User: How can a binder grip a site where helices meet a strand, mixing greasy side chains with polar groups that need new partners once water is displaced? My target is the quinol monooxygenase YgiN from Rubritalea, and the binder is a nanobody.

Target sequence: MHVVATIIAKPESIDLVESELKKFIAPTLKEEGCIAYDLHRDNNNPATFVFYEEWSSKDLLDKHLQSPHLTAGLAAMDGHLESVVVLELTKY

Starting nanobody: QLQLVESGGGLVQAGGSLRLSCTASGSTGAMGWFRQGPGKEREFVAYINSSGSTTYYADSVKGRFTISRDNAKNTLYLQMNSLKSEDTAVYYCAALVTYPNFRLVWGKGTRVTVSS

A model of the two together, with the target as the first chain:
């Protein structure tokens, strides 16, 4: 299954958010069911970050979304984010 | 709209015990405890996943604190034993909310003071 996560940082927090999001990559790639986990920045909006993800199952995605490293990162970014939206996608 | 209300803070002697509670107004994902000591940044204390099957602790509290939850009551607990003066802080409950946006929701905190 495919996932697109869009994270929008507050303008004053772009560097902090970038640093925290990069920390998710290595532990997430080691998780069971993680097929792809790619972080991008919108070239026209430096506050907008996008994860392109692929997971082998919904259950393993749900385990990831409740993981200690993701929760720790959200806590570290508390007050620095405008939004975090996670889309779980079906490919046509 | 999710609200978290902590209770159980107070003054306690070093070596004593205290149990914190946090009641959520609805069901939640993962939950945790954080604390902020005087002049310090908020720091992680303990984490528990949505089912209660997985826990994780900061090294400074490992073996002394126990996190647990009762999902039927939407309540998170922190049992704090062998308290030390460095445990003095405001303790915050946090819950993961996934809709409409992923974010942590925070309680207002409950004060714990450990006296020597």

Advisor: In general, it must fit the nonpolar surface while supplying hydrogen bonds to the polar atoms it buries. All structures and changes in binding here come from prediction, not measurement. Numbering runs sequentially along each chain, without an antibody scheme.

User: What happens on changing the binder's phenylalanine 102 to tyrosine?

Advisor: Phe102 has no contacts to describe, since the starting design cannot be placed reliably on the target. The mutant ranks far better and becomes the running best. Tyr102 nestles among the target's Leu65, Leu70, Leu74, Val84 and Val86. Its hydroxyl hydrogen-bonds to the Leu65 backbone, and its own backbone pairs with that of Val84. The hydroxyl probably fixes the ring within this hydrophobic pocket.

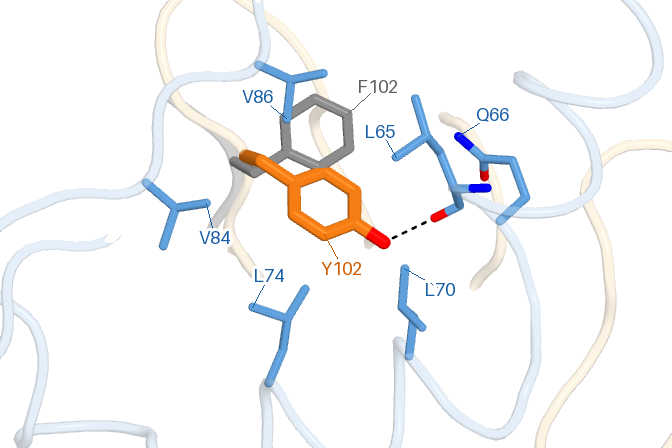
Phenylalanine 102 (gray) to tyrosine (orange), with target Leu65, Leu70, Leu74, Val84 and Val86 in blue. These views use one predicted model apiece and draw its polar contacts as dashes; the discussion ignores those that don't recur across predictions.

User: What about proline 100 to aspartate together with arginine 103 to tyrosine?

Advisor: Pro100 grazes target Val84 and Val85, and Arg103 grazes target Leu74. This mutant ranks far worse than the running best and has no dependable placement. Losing proline's rigidity might matter, but the two mutations' effects cannot be separated here.

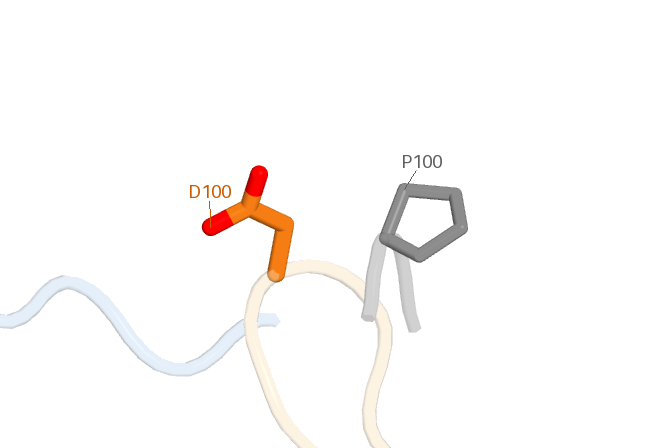
Proline 100 to aspartate, overlaid on the earlier pose, with no target residue near enough to draw.

User: And tyrosine 102 to leucine?

Advisor: Tyr102 fills the pocket and bonds to the backbone of target Leu65. With leucine, predicted affinity is lower. Leu102 keeps the backbone pairing and touches target Leu70, Leu74 and Val84, but loses Leu65 and Val86. It seems greasy enough for the pocket, but too short to span it, and has no hydroxyl.

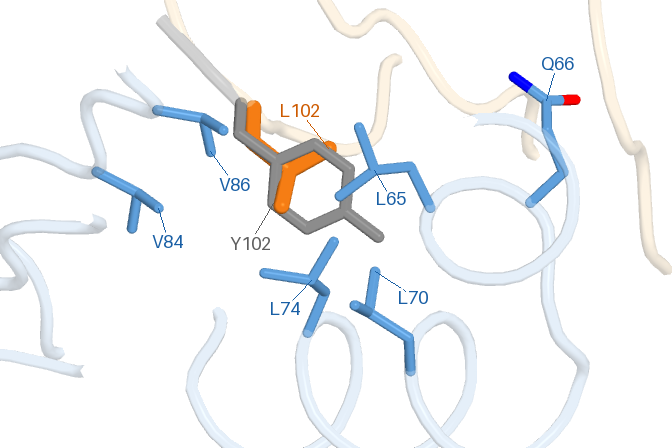
Tyrosine 102 to leucine, among target Leu65, Leu70, Leu74, Val84 and Val86.

User: How does tyrosine 102 to aspartate fare?

Advisor: This replaces the same pocket-filling ring. The mutant is far less likely to bind, by the model, and no convincing arrangement emerges. Burying a carboxylate among leucines and valines probably costs too much.

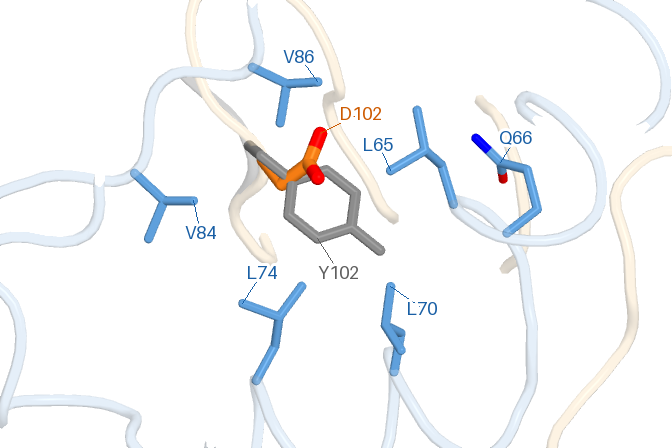
Tyrosine 102 to aspartate, overlaid on the earlier pose, with target Leu65, Leu70, Leu74 and Val84.

User: What does leucine 104 to methionine do?

Advisor: Leu104 rests against target Leu74 and Ala75. The mutant ranks far lower, and its position on the target is uncertain. Both side chains are hydrophobic, so leucine's branched shape and lower flexibility may be what counts.

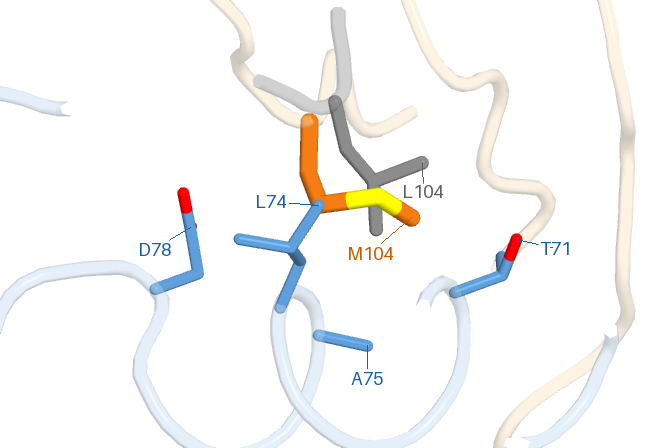
Leucine 104 to methionine, beside target Thr71, Leu74, Ala75 and Asp78.

User: And asparagine 101 to tyrosine?

Advisor: Asn101 lightly brushes Ser83, Val84 and Val85 on the target's strand. This one ranks worse. Tyr101 only skims Val84, and neighboring Tyr102 loses its contact with target Val86. The added bulk may nudge the loop out of position.

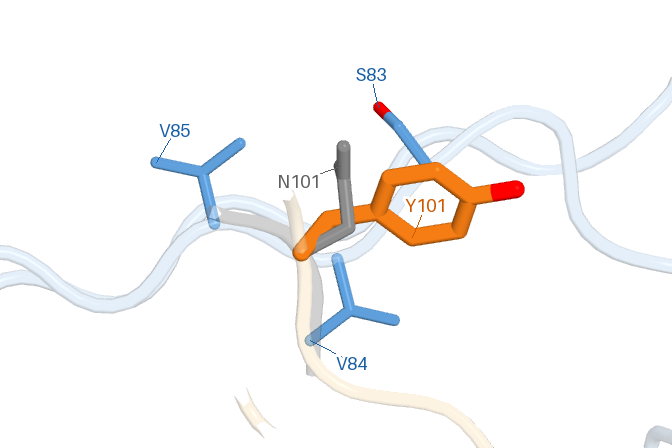
Asparagine 101 to tyrosine, alongside target Ser83, Val84 and Val85.

User: What comes of proline 100 to serine?

Advisor: Pro100 makes only glancing contact with target Val84 and Val85. The mutation is predicted to destabilize the complex greatly, leaving no reliable pose. So little contact hardly explains the loss. More likely, proline holds the loop in a shape that presents Tyr102.

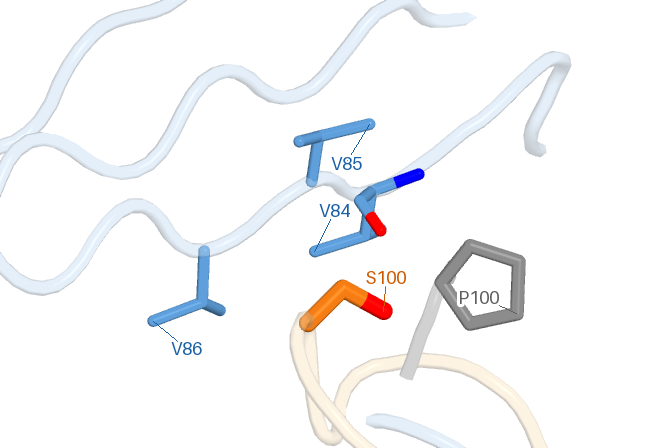
Proline 100 to serine, overlaid on the earlier pose, with target Val84, Val85 and Val86.

User: How about glycine 29 to arginine plus tyrosine 102 to arginine?

Advisor: Gly29 just reaches target Gln66, while Tyr102 occupies the pocket. The pair ranks far worse, with no trustworthy contacts. A charge in the hydrophobic pocket is a plausible cause, as with aspartate, though Arg29 may contribute.

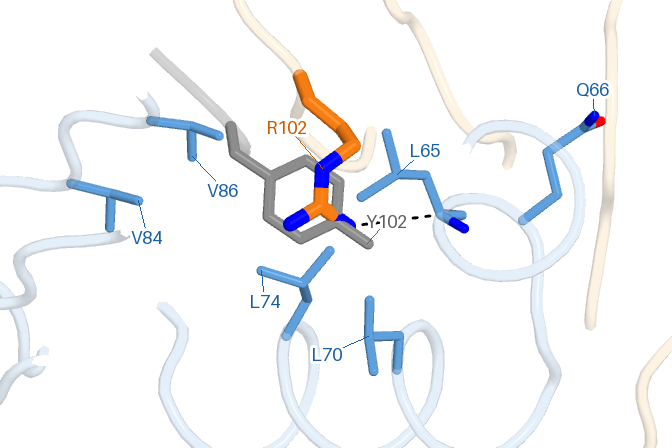
Tyrosine 102 to arginine, among target Leu65, Leu70, Leu74, Val84 and Val86.

User: And tyrosine 102 to methionine?

Advisor: Tyr102 spans the pocket from target Leu65 to Val86. The mutant ranks lower. Met102 retains the backbone pairing and most of the packing, and binder Asn101 gains a hydrogen bond to the target's Val84 backbone. However, the Val86 contact and the bond to Leu65 disappear, suggesting that packing only partly replaces tyrosine. The contacts don't explain why methionine and leucine give a clear pose when phenylalanine does not.

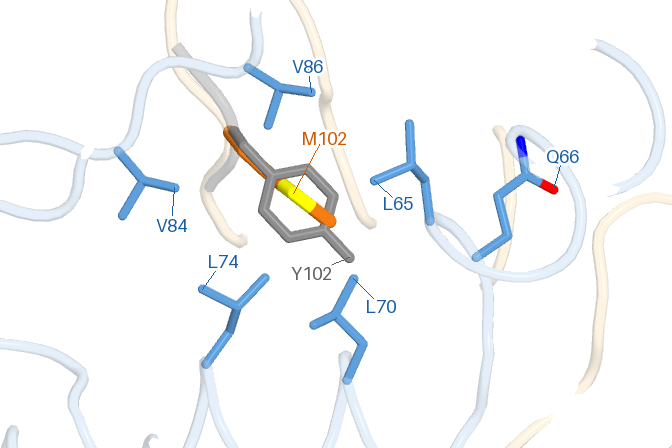
Tyrosine 102 to methionine, with target Leu65, Leu70, Leu74, Val84 and Val86.

User: What happens with tyrosine 47 to arginine?

Advisor: Tyr47 hydrogen-bonds to the target's Gln66 backbone and lies against its Ser67, Pro68 and Thr71. Predicted affinity is far lower, and the binder finds no settled position. This uncharged patch may offer nothing to compensate for burying arginine.

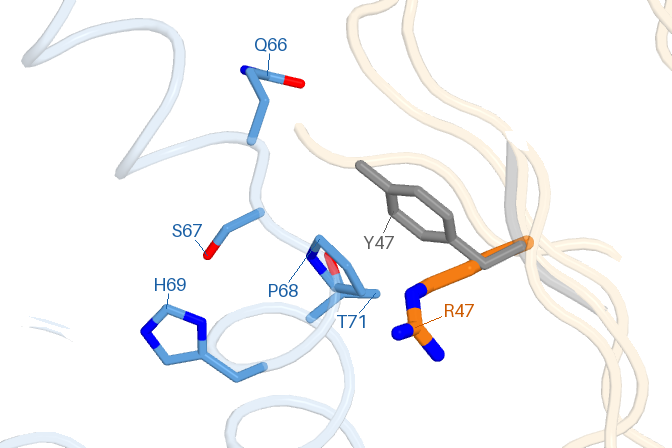
Tyrosine 47 to arginine, overlaid on the earlier pose, with target Gln66, Ser67, Pro68 and Thr71.

User: And leucine 96 to tryptophan?

Advisor: Leu96 sits against target Gln66. By the model, the mutant is much less likely to bind, and its contacts cannot be assigned. The large indole probably lacks room.

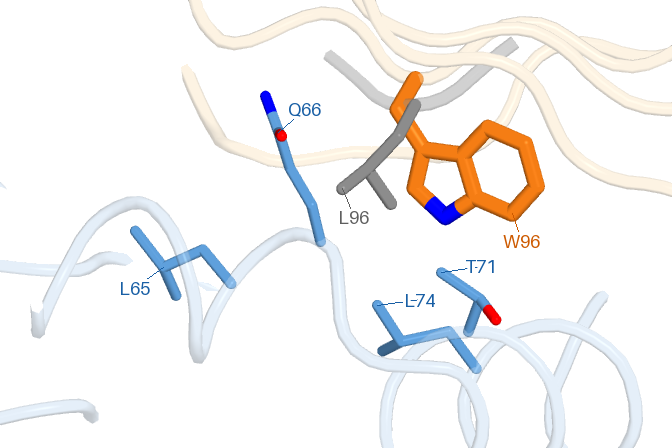
Leucine 96 to tryptophan, near target Leu65, Gln66, Thr71 and Leu74.

User: What about tyrosine 56 to arginine?

Advisor: Tyr56 has faint contact with target Pro68. The mutant ranks about the same, so the running best keeps tyrosine. Arg56 leans more fully on Pro68, but this position probably lies at the rim, where a charge can stay in water.

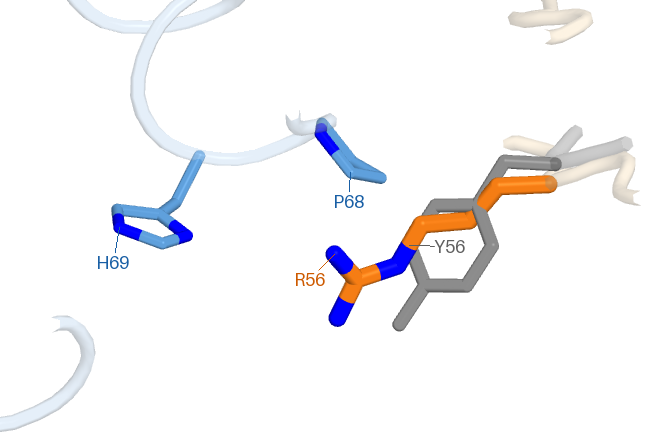
Tyrosine 56 to arginine, beside target Pro68 and His69.

User: How does tyrosine 47 to glutamine fare?

Advisor: Tyr47 covers target Ser67, Pro68 and Thr71 and bonds to the Gln66 backbone. The mutant ranks higher and becomes the running best. Gln47 keeps that bond and the Thr71 packing, and adds a hydrogen bond to Thr71. Binder Ser50 now bonds to target Gln66 through both backbone and side chain, and binder Asn101 to the target's Val84 backbone. A slim, neutral amide may let these polar groups meet more closely.

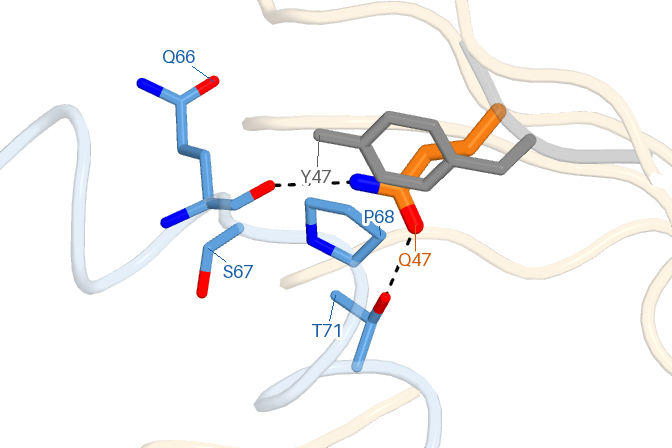
Tyrosine 47 to glutamine, with target Gln66, Ser67, Pro68 and Thr71.

User: And glycine 29 to aspartate with threonine 54 to serine?

Advisor: Gly29 grazes target Gln66, and Thr54 has no consistent target partner. Predicted affinity is far higher, so both mutations join the running best. Asp29 presses against Gln66, while Ser54 still makes no lasting contact. Binder Tyr99 gains a hydrogen bond to target Glu88, and Asn101 loses its bond to Val84. The binder may be seated better, but neither mutation can be credited alone.

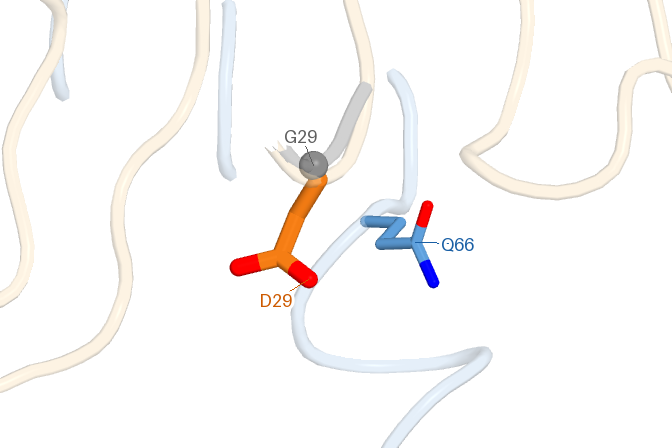
Glycine 29 to aspartate, beside target Gln66.

User: What does leucine 96 to histidine do?

Advisor: Leu96 gives target Gln66 a nonpolar surface to rest on. The mutant ranks far worse. His96 leaves Gln66, hydrogen-bonds to the target's Leu65 backbone, and both touches and bonds to its Thr71. Binder Phe34 also reaches Thr71, and Asn101 regains its Val84 bond. These gains don't explain the outcome. Taken with tryptophan, it suggests that the position suits an aliphatic side chain better than a ring.

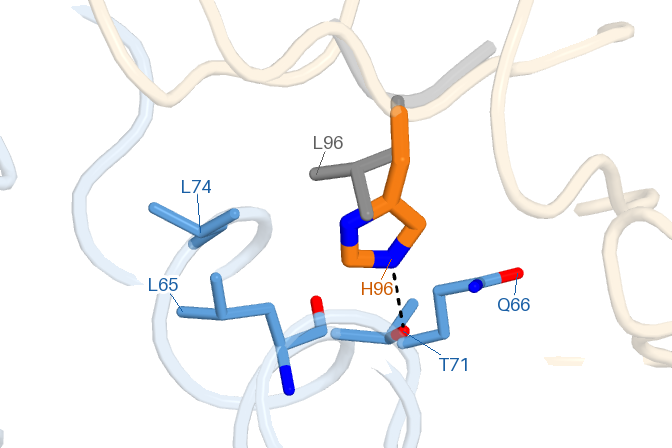
Leucine 96 to histidine, near target Leu65, Gln66, Thr71 and Leu74.

User: What about glutamine 47 to tyrosine in this background?

Advisor: Gln47 bonds to target Thr71 and the Gln66 backbone. Restoring tyrosine is predicted to destabilize the complex greatly. Tyr47 makes those bonds too and spreads over target Gln66, Ser67, Pro68 and Thr71, while binder Leu104 also meets Thr71. Yet Tyr99 loses its bond to target Glu88, so the ring may shift the binder at a cost elsewhere.

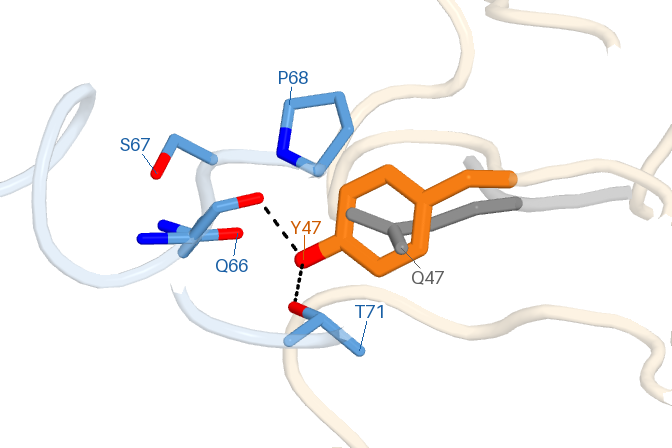
Glutamine 47 to tyrosine, with target Gln66, Ser67, Pro68 and Thr71.

User: And aspartate 29 to tyrosine?

Advisor: Asp29 lies against target Gln66. The mutant is less likely to bind, by the model. Tyr29 still touches Gln66 and Asn101 recovers its bond to target Val84, but the link from Tyr99 to target Glu88 is gone. Position 29 thus seems to influence how the loop bearing Tyr99 sits.

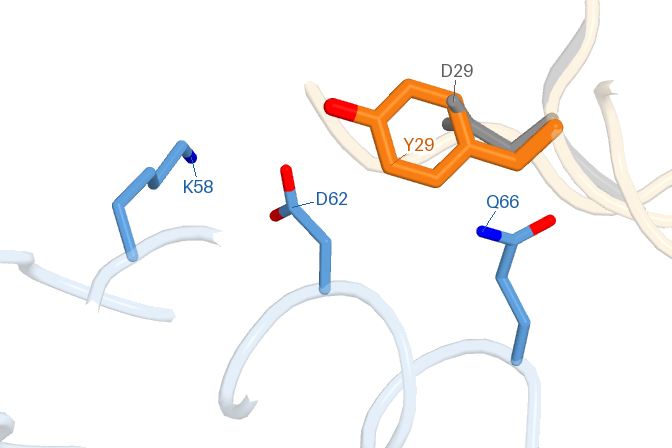
Aspartate 29 to tyrosine, near target Lys58, Asp62 and Gln66.

User: What comes of glutamine 47 to histidine?

Advisor: Gln47 bridges the target's Gln66 backbone and Thr71. Histidine ranks lower. It preserves that bridge and adds contact with target Ser67 and Pro68, while binder Leu104 reaches Thr71. Again Tyr99 loses target Glu88. As with tyrosine, a ring here may add local contact while disturbing the wider fit.

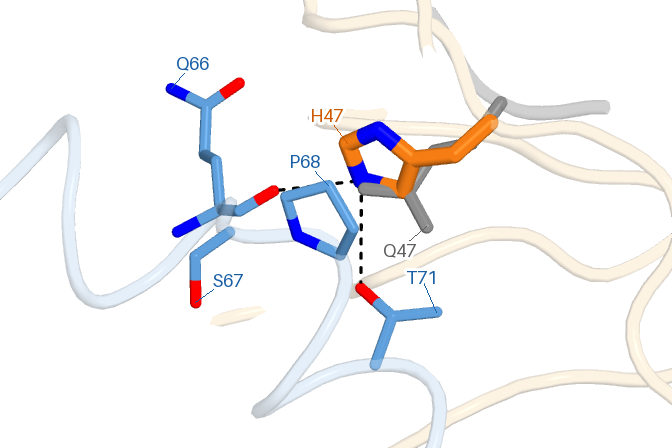
Glutamine 47 to histidine, with target Gln66, Ser67, Pro68 and Thr71.

User: Which design is best overall?

Advisor: It carries glycine 29 to aspartate, tyrosine 47 to glutamine, threonine 54 to serine and phenylalanine 102 to tyrosine. It ranks far better than the start, and its interface is predicted with confidence.

Final nanobody: QLQLVESGGGLVQAGGSLRLSCTASGSTDAMGWFRQGPGKEREFVAQINSSGSSTYYADSVKGRFTISRDNAKNTLYLQMNSLKSEDTAVYYCAALVTYPNYRLVWGKGTRVTVSS

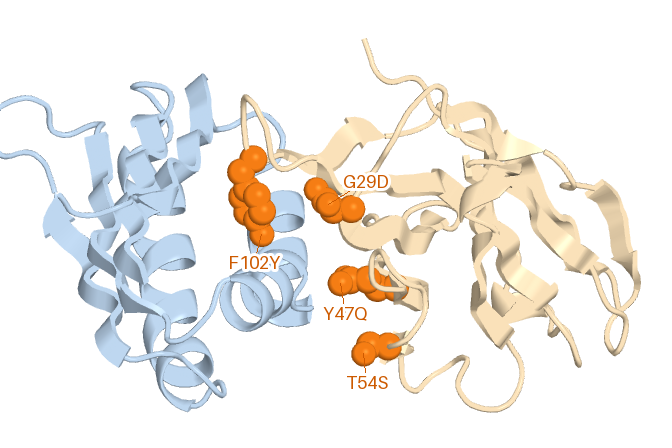
The whole final complex, with the target pale blue, the binder pale orange and side chains that differ from the start as orange spheres.

User: What does this target want from a binder?

Advisor: The predictions favor tyrosine at binder position 102, filling the hydrophobic pocket, bonding to the target's Leu65 backbone and pairing with its strand at Val84. Around that anchor they favor proline at 100, probably for loop shape, a small asparagine at 101, and leucine at 104 against target Leu74 and Ala75. Binder Phe34 and Trp106 also cover Ala75, though no mutant tests them.

Around target Gln66 and Thr71, they favor a neutral amide at binder position 47 and leucine at 96, with Ser50 adding hydrogen bonds. Aspartate at 29 is favored alongside serine at 54, and the best design also links Tyr99 to target Glu88. Binder position 56 accepts either tyrosine or arginine.

They disfavor charge in the pocket, arginine at 47, methionine at 104, and aromatic rings at 29, 47, 96 or 101. Several lower-ranked mutants gain contacts, so the predictions appear to favor side chains that preserve the fit of the whole interface over those that simply touch more of the target.